# Designing an antibody Fv against a bacterial avidin

A protein surface rich in polar and charged side chains is already well served by water. An antibody that covers it must replace the hydrogen bonds it displaces, accommodate both acids and bases, and make use of what little nonpolar area there is. That is the problem posed by this largely β-strand site on an avidin from Alphaproteobacteria. The structures and outcomes described here are all model predictions, and none has been tested by experiment.

Target sequence: MKKFLACALFLGAAFVTPAQAQTVRAGTYNVEGTNLDGSAYKGTAKISLTSETTCAIEWKTGSSTSSGICMLYGDSFAAGYVLGKAVGLVVYKVNDDGSLEGAWTISGKDGSGTENLTPQ

Starting Fv: VH: EVQLVQSGAEVKKPGESLRISCKGSGYSSTFPNISWVRQMPGKGLEWMGRILTWFNLINYSPSFQGHVTLSADKSISTAYLQWSSLKASDTAIYYCARQDYTLYRGLDSWGQGTLVTVSS VL: DIQMTQSPSSLSASVGDRVTITCRASQSISSYLNWYQQKPGKAPKLLIYAASTLQSGVPSRFSGRLSGTDFTLTISSLQPEDFATYYCQQSYGGTGTFGQGTKVEIK

This is the structural model for those sequences.
Amino acid sequence: MKKFLACALFLGAAFVTPAQAQTVRAGTYNVEGTNLDGSAYKGTAKISLTSETTCAIEWKTGSSTSSGICMLYGDSFAAGYVLGKAVGLVVYKVNDDGSLEGAWTISGKDGSGTENLTPQ
Amino acid sequence: EVQLVQSGAEVKKPGESLRISCKGSGYSSTFPNISWVRQMPGKGLEWMGRILTWFNLINYSPSFQGHVTLSADKSISTAYLQWSSLKASDTAIYYCARQDYTLYRGLDSWGQGTLVTVSS
Amino acid sequence: DIQMTQSPSSLSASVGDRVTITCRASQSISSYLNWYQQKPGKAPKLLIYAASTLQSGVPSRFSGRLSGTDFTLTISSLQPEDFATYYCQQSYGGTGTFGQGTKVEIK
Repeated sequence: MKKFLACALFLGAAFVTPAQAQTVRAGTYNVEGTNLDGSAYKGTAKISLTSETTCAIEWKTGSSTSSGICMLYGDSFAAGYVLGKAVGLVVYKVNDDGSLEGAWTISGKDGSGTENLTPQ
Repeated sequence: EVQLVQSGAEVKKPGESLRISCKGSGYSSTFPNISWVRQMPGKGLEWMGRILTWFNLINYSPSFQGHVTLSADKSISTAYLQWSSLKASDTAIYYCARQDYTLYRGLDSWGQGTLVTVSS
Repeated sequence: DIQMTQSPSSLSASVGDRVTITCRASQSISSYLNWYQQKPGKAPKLLIYAASTLQSGVPSRFSGRLSGTDFTLTISSLQPEDFATYYCQQSYGGTGTFGQGTKVEIK
């Protein structure tokens, strides 16, 4: 549920505080995901905050590593990443418990995979 | 606490279209991810597919790919299962169930089922 | 495509008996296996997820184990309310194949 809190005066309305920002926790996460072919994968990811709304993220899945930059916007947390020559995008929904539910795509392929991050 | 309420029983003829619904309530955040499960008379459970409702991302069982369509309208917390042309072999009970955002937690809340009878 | 072979297809047992139901996956699915109970005329109910984790509110007489691609559901002391059909389901990789089911009848 997305809440907007804004500090605005109304005529006959209460003050509205600024929208509640979703907080992405820095740290290490367990990765569980689904490849485009439906096969599962596991790993870890590390999120390092670079501002209130930006971060760096590094994945280790199997023998692969990849890195990217990310941005928080509303209840979404989006990352752009590079894997070899491919460029990818992932969007995560930020849950109240700190977990991230994600869908991703990668250049040169059709369709979307999934990826969930749970804090360690 | 999550409740899924399905639309009522349907009696149809082969070749007719049909859309059945699954309305959710009692969740603390966004409308949950939904799987659909068929149970033919006297038979076991068959997974038909799932929709990740926040992303509108759908995975179909190969057995149902092209025969049914899954969709959702988050604004009214409702998921749909749809046929463009029913067959007599579509006679079954159809369940919707909450797909936990982690893939390994299973289907932890189920609708009451919708009986679809297709006969000439 | 992942196939789940569930056995036995049915069994009869007395109250107090230990009952074991097995599922075998056609390939490795890690611990992505769930167990459900379904009583006549009712929707299925999740008992166990992640092969061995008991769902909230499920009695402790139910347990699950895995060894490779073999999974078992055990009811340590069968109760009258355990008369039902039981299903395994793989949840590997976003698909959800069910086993054929095991009907448990109470003598």

Heavy-chain residues carry the prefix H:, light-chain residues carry L:, and target residues have no prefix. Numbering runs sequentially along each chain and follows no antibody scheme. Each candidate is made from the best design so far and compared with it. At the outset this is the starting Fv, which cannot be placed reliably on the target.

## 1. L:S30L

The L:S30L variant is predicted to bind more weakly than the starting Fv. The mutation replaces a small hydroxyl side chain in CDR-L1 with a branched hydrocarbon, which needs a nonpolar partner to be useful. Neither version has a dependable placement on the target, so no contact explains the result. Serine stays.

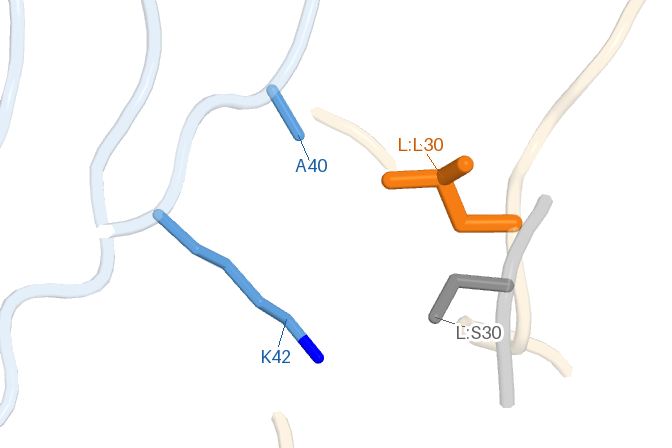
L:S30L beside target Ala40 and Lys42, with the old side chain in gray, the new one in orange and target residues in blue. Throughout, dashed lines are the polar contacts of just the one model drawn; the text goes by what most predictions agree on, which may be fewer bonds.

## 2. H:T30A/L:Y92L

For H:T30A/L:Y92L, the prediction is a setback. CDR-H1 loses a hydroxyl at H:30, and CDR-L3 trades the phenol of L:Tyr92 for an aliphatic group. Both changes remove hydrogen-bonding capacity, a plausible cost on a polar surface, but the binding mode is too uncertain to confirm this. The pair is dropped.

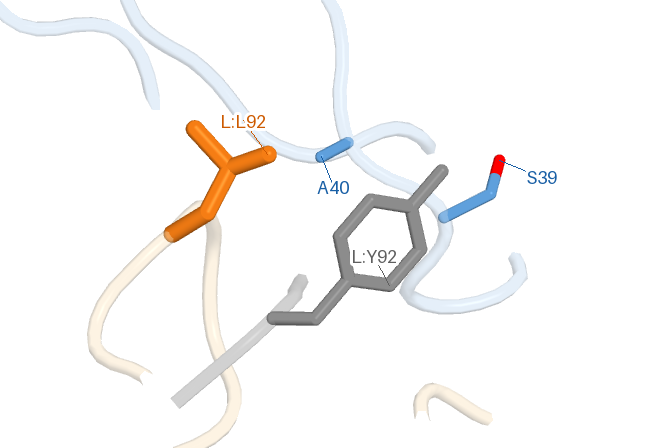
L:Y92L with target Ser39 and Ala40.

## 3. H:N33K/H:W54Q

With H:N33K/H:W54Q, predicted binding is diminished. A short amide in CDR-H1 becomes a long cation, while the broad indole in CDR-H2 becomes a flexible amide with much less surface to bury. No trustworthy contacts are available before or after, and neither mutation is kept.

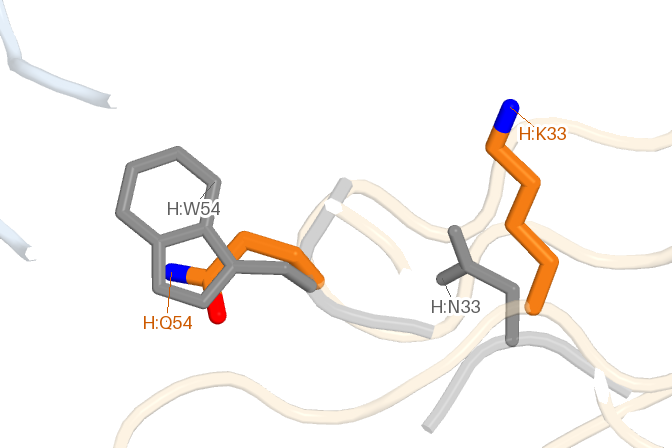
H:W54Q and H:N33K, with the old binder laid onto the new pose and no target residue close enough to draw.

## 4. H:N33K/H:L103I

Should H:N33K/H:L103I be made, recognition of the target is expected to deteriorate. The CDR-H1 lysine now accompanies a CDR-H3 change that keeps side-chain size but moves the branch next to the backbone. Lysine is common to this candidate and the previous one, which casts suspicion on it, although it is never tried alone and the complex remains unresolved. Both mutations are discarded.

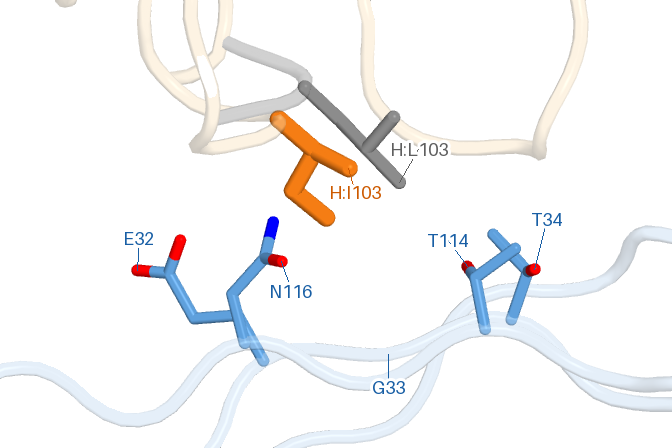
H:L103I with target Glu32, Gly33, Thr34, Thr114 and Asn116.

## 5. H:L52W/L:G93L

The computed effect of H:L52W/L:G93L on binding is a reduction. Both mutations add hydrophobic bulk, in CDR-H2 and CDR-L3 respectively, and replacing glycine also restricts the backbone. Crowding or a changed loop shape could be responsible, but there is no settled structure in which to check. The starting Fv stands.

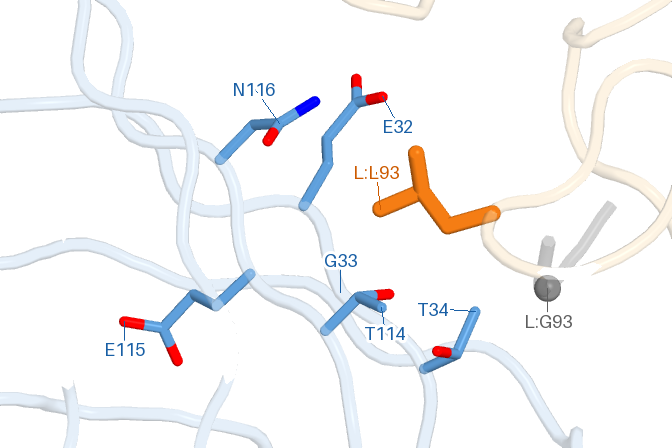
L:G93L with target Glu32, Gly33, Thr34, Thr114, Glu115 and Asn116, the old binder laid onto the new pose.

## 6. H:L57F/H:Y101D

The H:L57F/H:Y101D variant has weaker predicted binding than the best design so far. CDR-H2 gains an aromatic ring, while CDR-H3 gives one up for a short carboxylate. An added acid might be unwelcome at a site with several of its own, though the uncertain placement leaves this a guess. Neither change is retained.

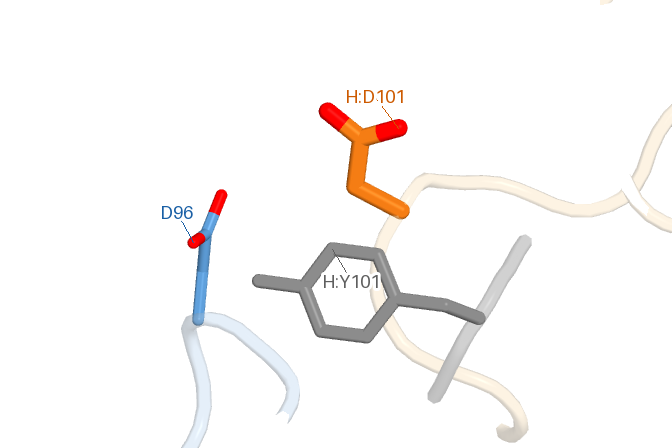
H:Y101D with target Asp96, the old binder laid onto the new pose.

## 7. H:T30N/L:Y32E

H:T30N/L:Y32E amounts to a predicted setback. H:30 stays polar, exchanging a hydroxyl for an amide. The more drastic change is in CDR-L1, where a flat, neutral phenol becomes a flexible anion. Contacts cannot be assigned for either residue, so the cause stays open and the pair is set aside.

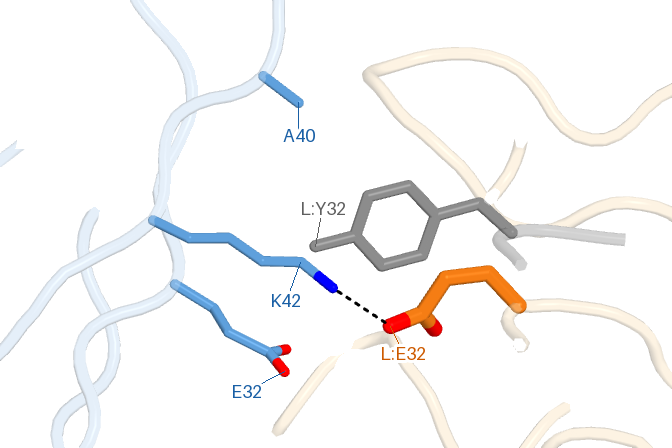
L:Y32E with target Glu32, Ala40 and Lys42.

## 8. H:W54H/H:T102F

In mutant H:W54H/H:T102F, modelled binding is diminished. The CDR-H2 indole shrinks to a more polar imidazole, and a small polar residue in CDR-H3 becomes a phenyl ring. Both replacements of H:Trp54 have now fared worse, but each had a companion mutation and neither gives a credible complex. H:Trp54 and H:Thr102 remain.

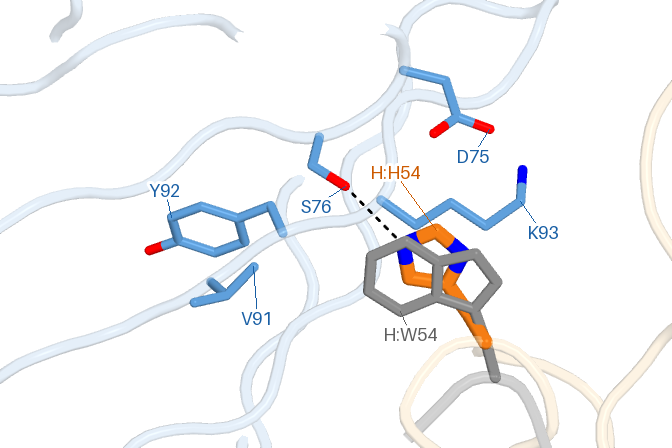
H:W54H with target Asp75, Ser76, Val91, Tyr92 and Lys93.

## 9. H:S29M/H:Y101L

If H:S29M/H:Y101L is introduced, recognition is predicted to deteriorate. Methionine puts a long nonpolar chain in CDR-H1, and leucine keeps H:101 hydrophobic while removing its flat ring. The Fv still finds no well-defined orientation, so the loss cannot be traced to a contact. The candidate is dropped.

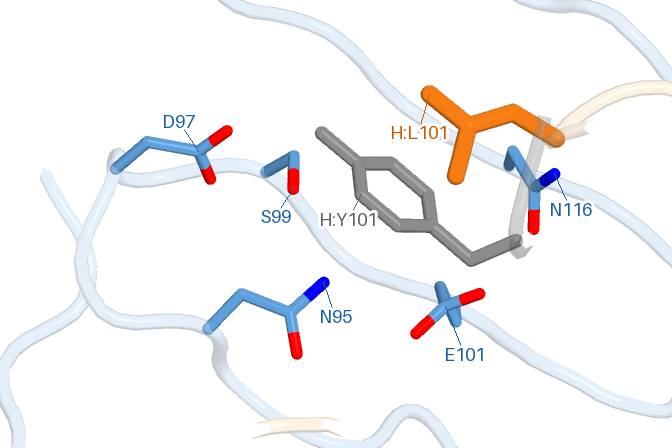
H:Y101L with target Asn95, Asp97, Ser99, Glu101 and Asn116.

## 10. H:T30V/H:N33Y

Judged against the best design so far, H:T30V/H:N33Y reduces predicted binding. Both mutations lie in CDR-H1: valine keeps the shape of threonine without its hydroxyl, and tyrosine is much larger than asparagine. Either might matter, and the structures are too uncertain to say which. The loop is left as it was.

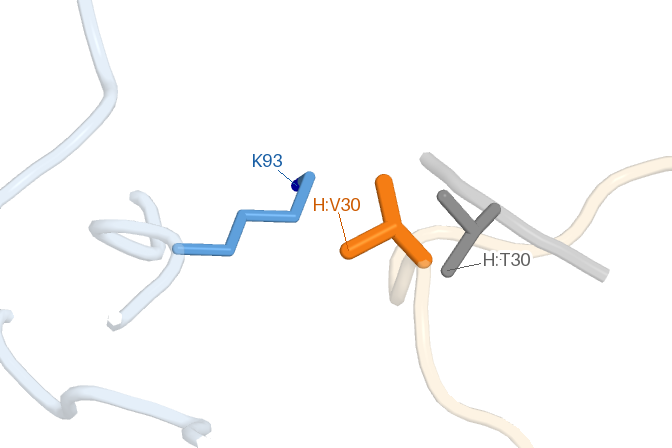
H:T30V with target Lys93, the old binder laid onto the new pose.

## 11. H:S29V/H:F55R

For the H:S29V/H:F55R variant, computed binding is weaker than that of the best design so far. CDR-H1 gains a branched nonpolar residue, and CDR-H2 swaps a phenyl ring for a cation. Arginine could in principle pair with a target acid, but no dependable interaction emerges. Neither mutation is carried forward.

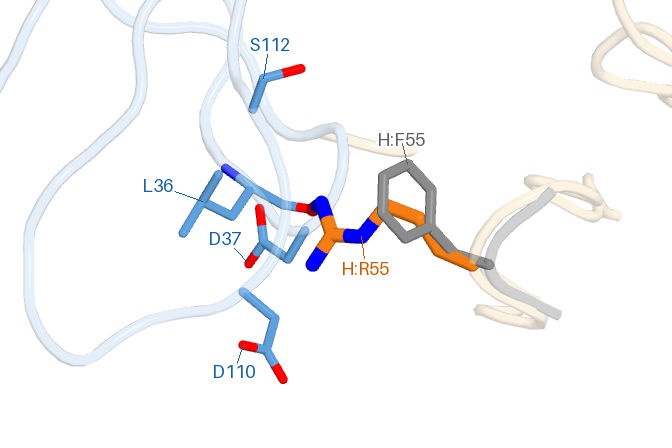
H:F55R with target Leu36, Asp37, Asp110 and Ser112, the old binder laid onto the new pose.

## 12. H:Y101F/L:S30D

For H:Y101F/L:S30D, the prediction is an improvement. The previously unplaced Fv now settles into a defined orientation. H:Phe101 in CDR-H3 rests against Ser99, Glu101 and Asn116, and its backbone hydrogen-bonds to Asn116. In CDR-L1, L:Asp30 forms a salt bridge with Lys42.

Phenylalanine keeps the ring that aspartate and leucine lacked, and may fit more easily without tyrosine's hydroxyl. At L:30, aspartate offers the lysine a complementary charge that neither serine nor leucine can. Both readings are plausible, but the credit cannot be divided. This candidate becomes the best design so far.

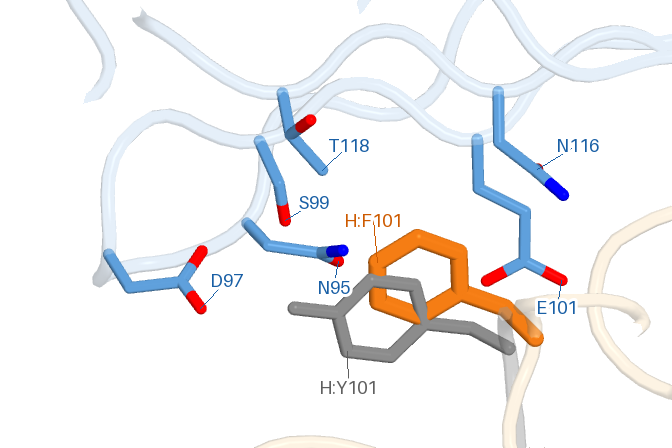
H:Y101F with target Asn95, Asp97, Ser99, Glu101, Asn116 and Thr118.

## 13. H:R50G/L:Y32F

Mutant H:R50G/L:Y32F shows diminished predicted binding. Beforehand, L:Tyr32 hydrogen-bonds to Glu32 and lies against both Glu32 and Ala40, while H:Arg50 in CDR-H2 only grazes Thr114. Afterwards, the defined orientation is gone.

Phenylalanine lacks the hydroxyl that can donate to a carboxylate, as does the glutamate tried earlier. However, cutting arginine back to glycine could also destabilize the antibody's own loops. Both original residues are kept.

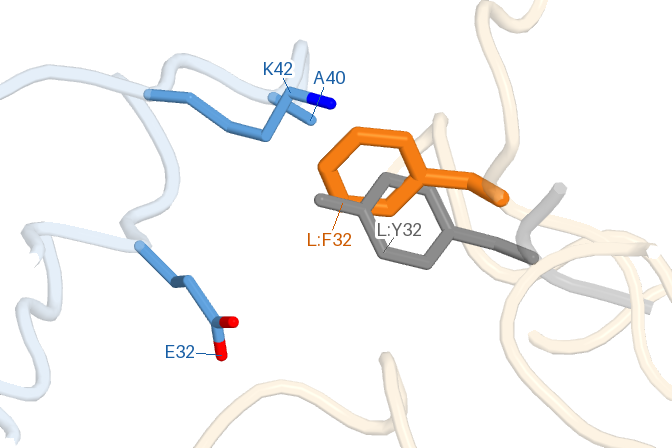
L:Y32F with target Glu32, Ala40 and Lys42.

## 14. H:R105Y

Should H:R105Y be made, recognition is expected to improve. The arginine at this CDR-H3 position makes no lasting contact with the target. Tyrosine hydrogen-bonds to Glu32 and Asn116 and also leans against Glu32.

Because this mutation comes alone, the gain belongs to it. A rigid ring probably holds its hydroxyl where both partners can reach it, whereas the flexible arginine fails to engage the acid despite its favorable charge. H:Tyr105 joins the best design so far.

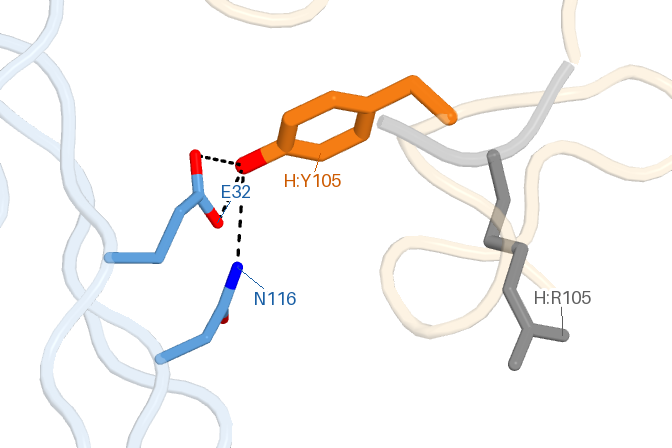
H:R105Y with target Glu32 and Asn116.

## 15. H:L57F/H:F101Q

The effect of H:L57F/H:F101Q on predicted binding is a large reduction. In the parent, H:Leu57 sits against Ser112 and H:Phe101 against Glu101 and Asn116. The variant can no longer be placed reliably.

Glutamine removes the flat contact surface at H:101, and every non-aromatic residue tried there has been in a poorer candidate. Yet H:L57F also appears in candidate 6, and its ring may fit badly beside Ser112. Both mutations are rejected.

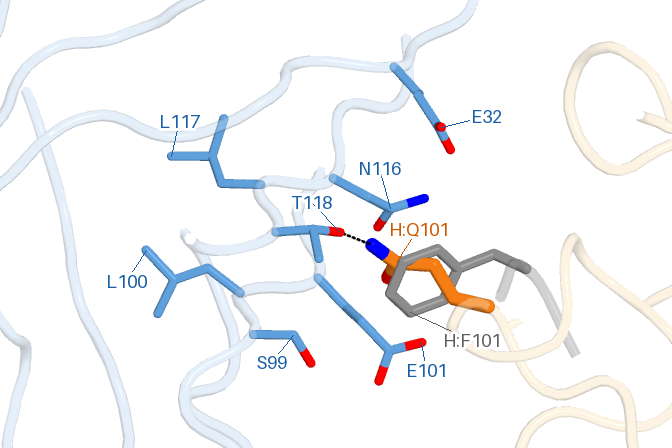
H:F101Q with target Glu32, Ser99, Leu100, Glu101, Asn116, Leu117 and Thr118.

## 16. H:T30S/H:T102R

The H:T30S/H:T102R variant is predicted to bind more strongly than the best design so far. H:Thr102 has no consistent partner, whereas H:Arg102 reaches from CDR-H3 to form a salt bridge with Asp97 and a hydrogen bond with Ser99. In CDR-H1, H:Ser30 keeps threonine's hydrogen bond to Lys93 but loses its close packing there.

The new charge pair, which neither threonine nor the earlier phenylalanine could make, is the likelier source of the gain, though no variant isolates it. Both mutations are carried forward.

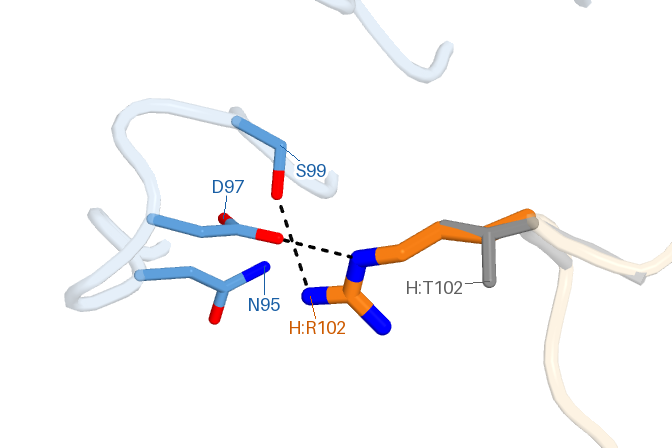
H:T102R with target Asn95, Asp97 and Ser99.

## 17. H:L57T/H:Y104D

H:L57T/H:Y104D is predicted to be a major setback. H:Leu57 had been lying against Ser112, and H:Tyr104 in CDR-H3 had only brushed Lys42. With both replaced, the orientation becomes uncertain.

Threonine offers less nonpolar surface than leucine, and aspartate yields no dependable salt bridge despite the nearby lysine. These light contacts hardly explain so large a loss, and tyrosine may also support the loop's shape. Neither change is adopted.

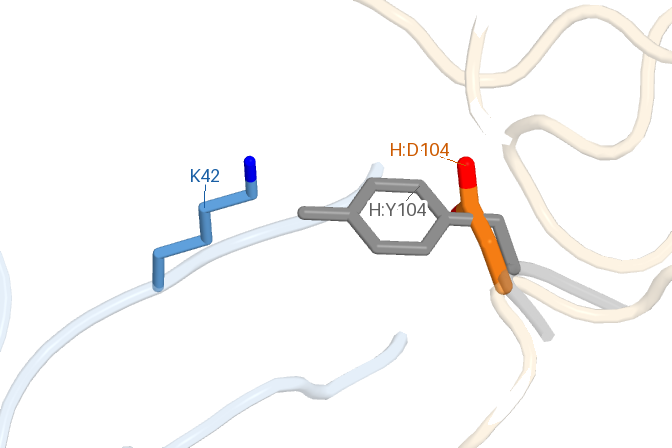
H:Y104D with target Lys42, the variant laid onto the earlier design's pose.

## The resulting design

Candidate 16 is the best overall, carrying H:T30S/H:Y101F/H:T102R/H:R105Y/L:S30D. Its predicted binding is far better than that of the starting Fv, although confidence in the modelled interface is only moderate.

Final Fv: VH: EVQLVQSGAEVKKPGESLRISCKGSGYSSSFPNISWVRQMPGKGLEWMGRILTWFNLINYSPSFQGHVTLSADKSISTAYLQWSSLKASDTAIYYCARQDFRLYYGLDSWGQGTLVTVSS VL: DIQMTQSPSSLSASVGDRVTITCRASQSIDSYLNWYQQKPGKAPKLLIYAASTLQSGVPSRFSGRLSGTDFTLTISSLQPEDFATYYCQQSYGGTGTFGQGTKVEIK

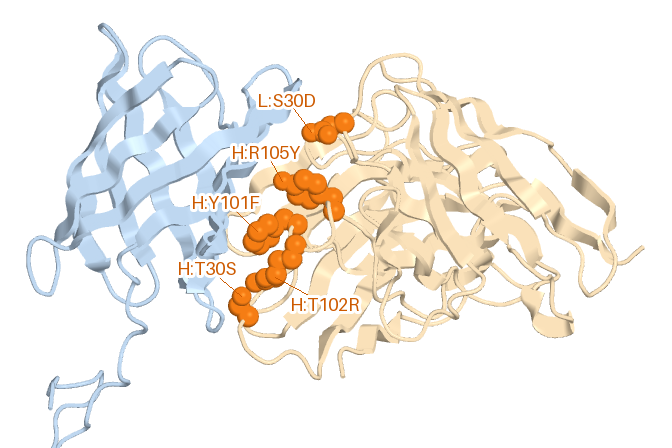
The whole final complex, with the target in pale blue, the binder in pale orange and side chains that differ from the start as orange spheres.

## What this target wants

The predictions favor aromatic rings laid across the strands, with hydroxyls where they have partners. H:Phe101 covers Glu101 and Asn116, while H:Tyr105 and L:Tyr32 both hydrogen-bond to Glu32; the case for H:Tyr105 is the clearest. L:Tyr92 lies over Ser39 and Ala40 and bonds to the Ala40 backbone. CDR-H2 supplies nonpolar contact, with H:Trp54 on Val91 and Lys93, H:Phe55 on Val91, Glu101, Gly102 and Ala103, and H:Leu57 on Ser112.

Charges are favored where they meet a specific partner: an acid at L:30 for Lys42, and arginine at H:102 for Asp97. Small polar residues suit CDR-H1, where H:Ser30 bonds to Lys93 and H:Asn33 to Glu101.

The predictions discourage replacing the interface rings with smaller or charged groups, altering H:Leu57, enlarging H:Asn33, or adding a charge merely because an opposite one is near. Most of these warnings come from paired mutations without a reliable structure, so they are less certain for any single position.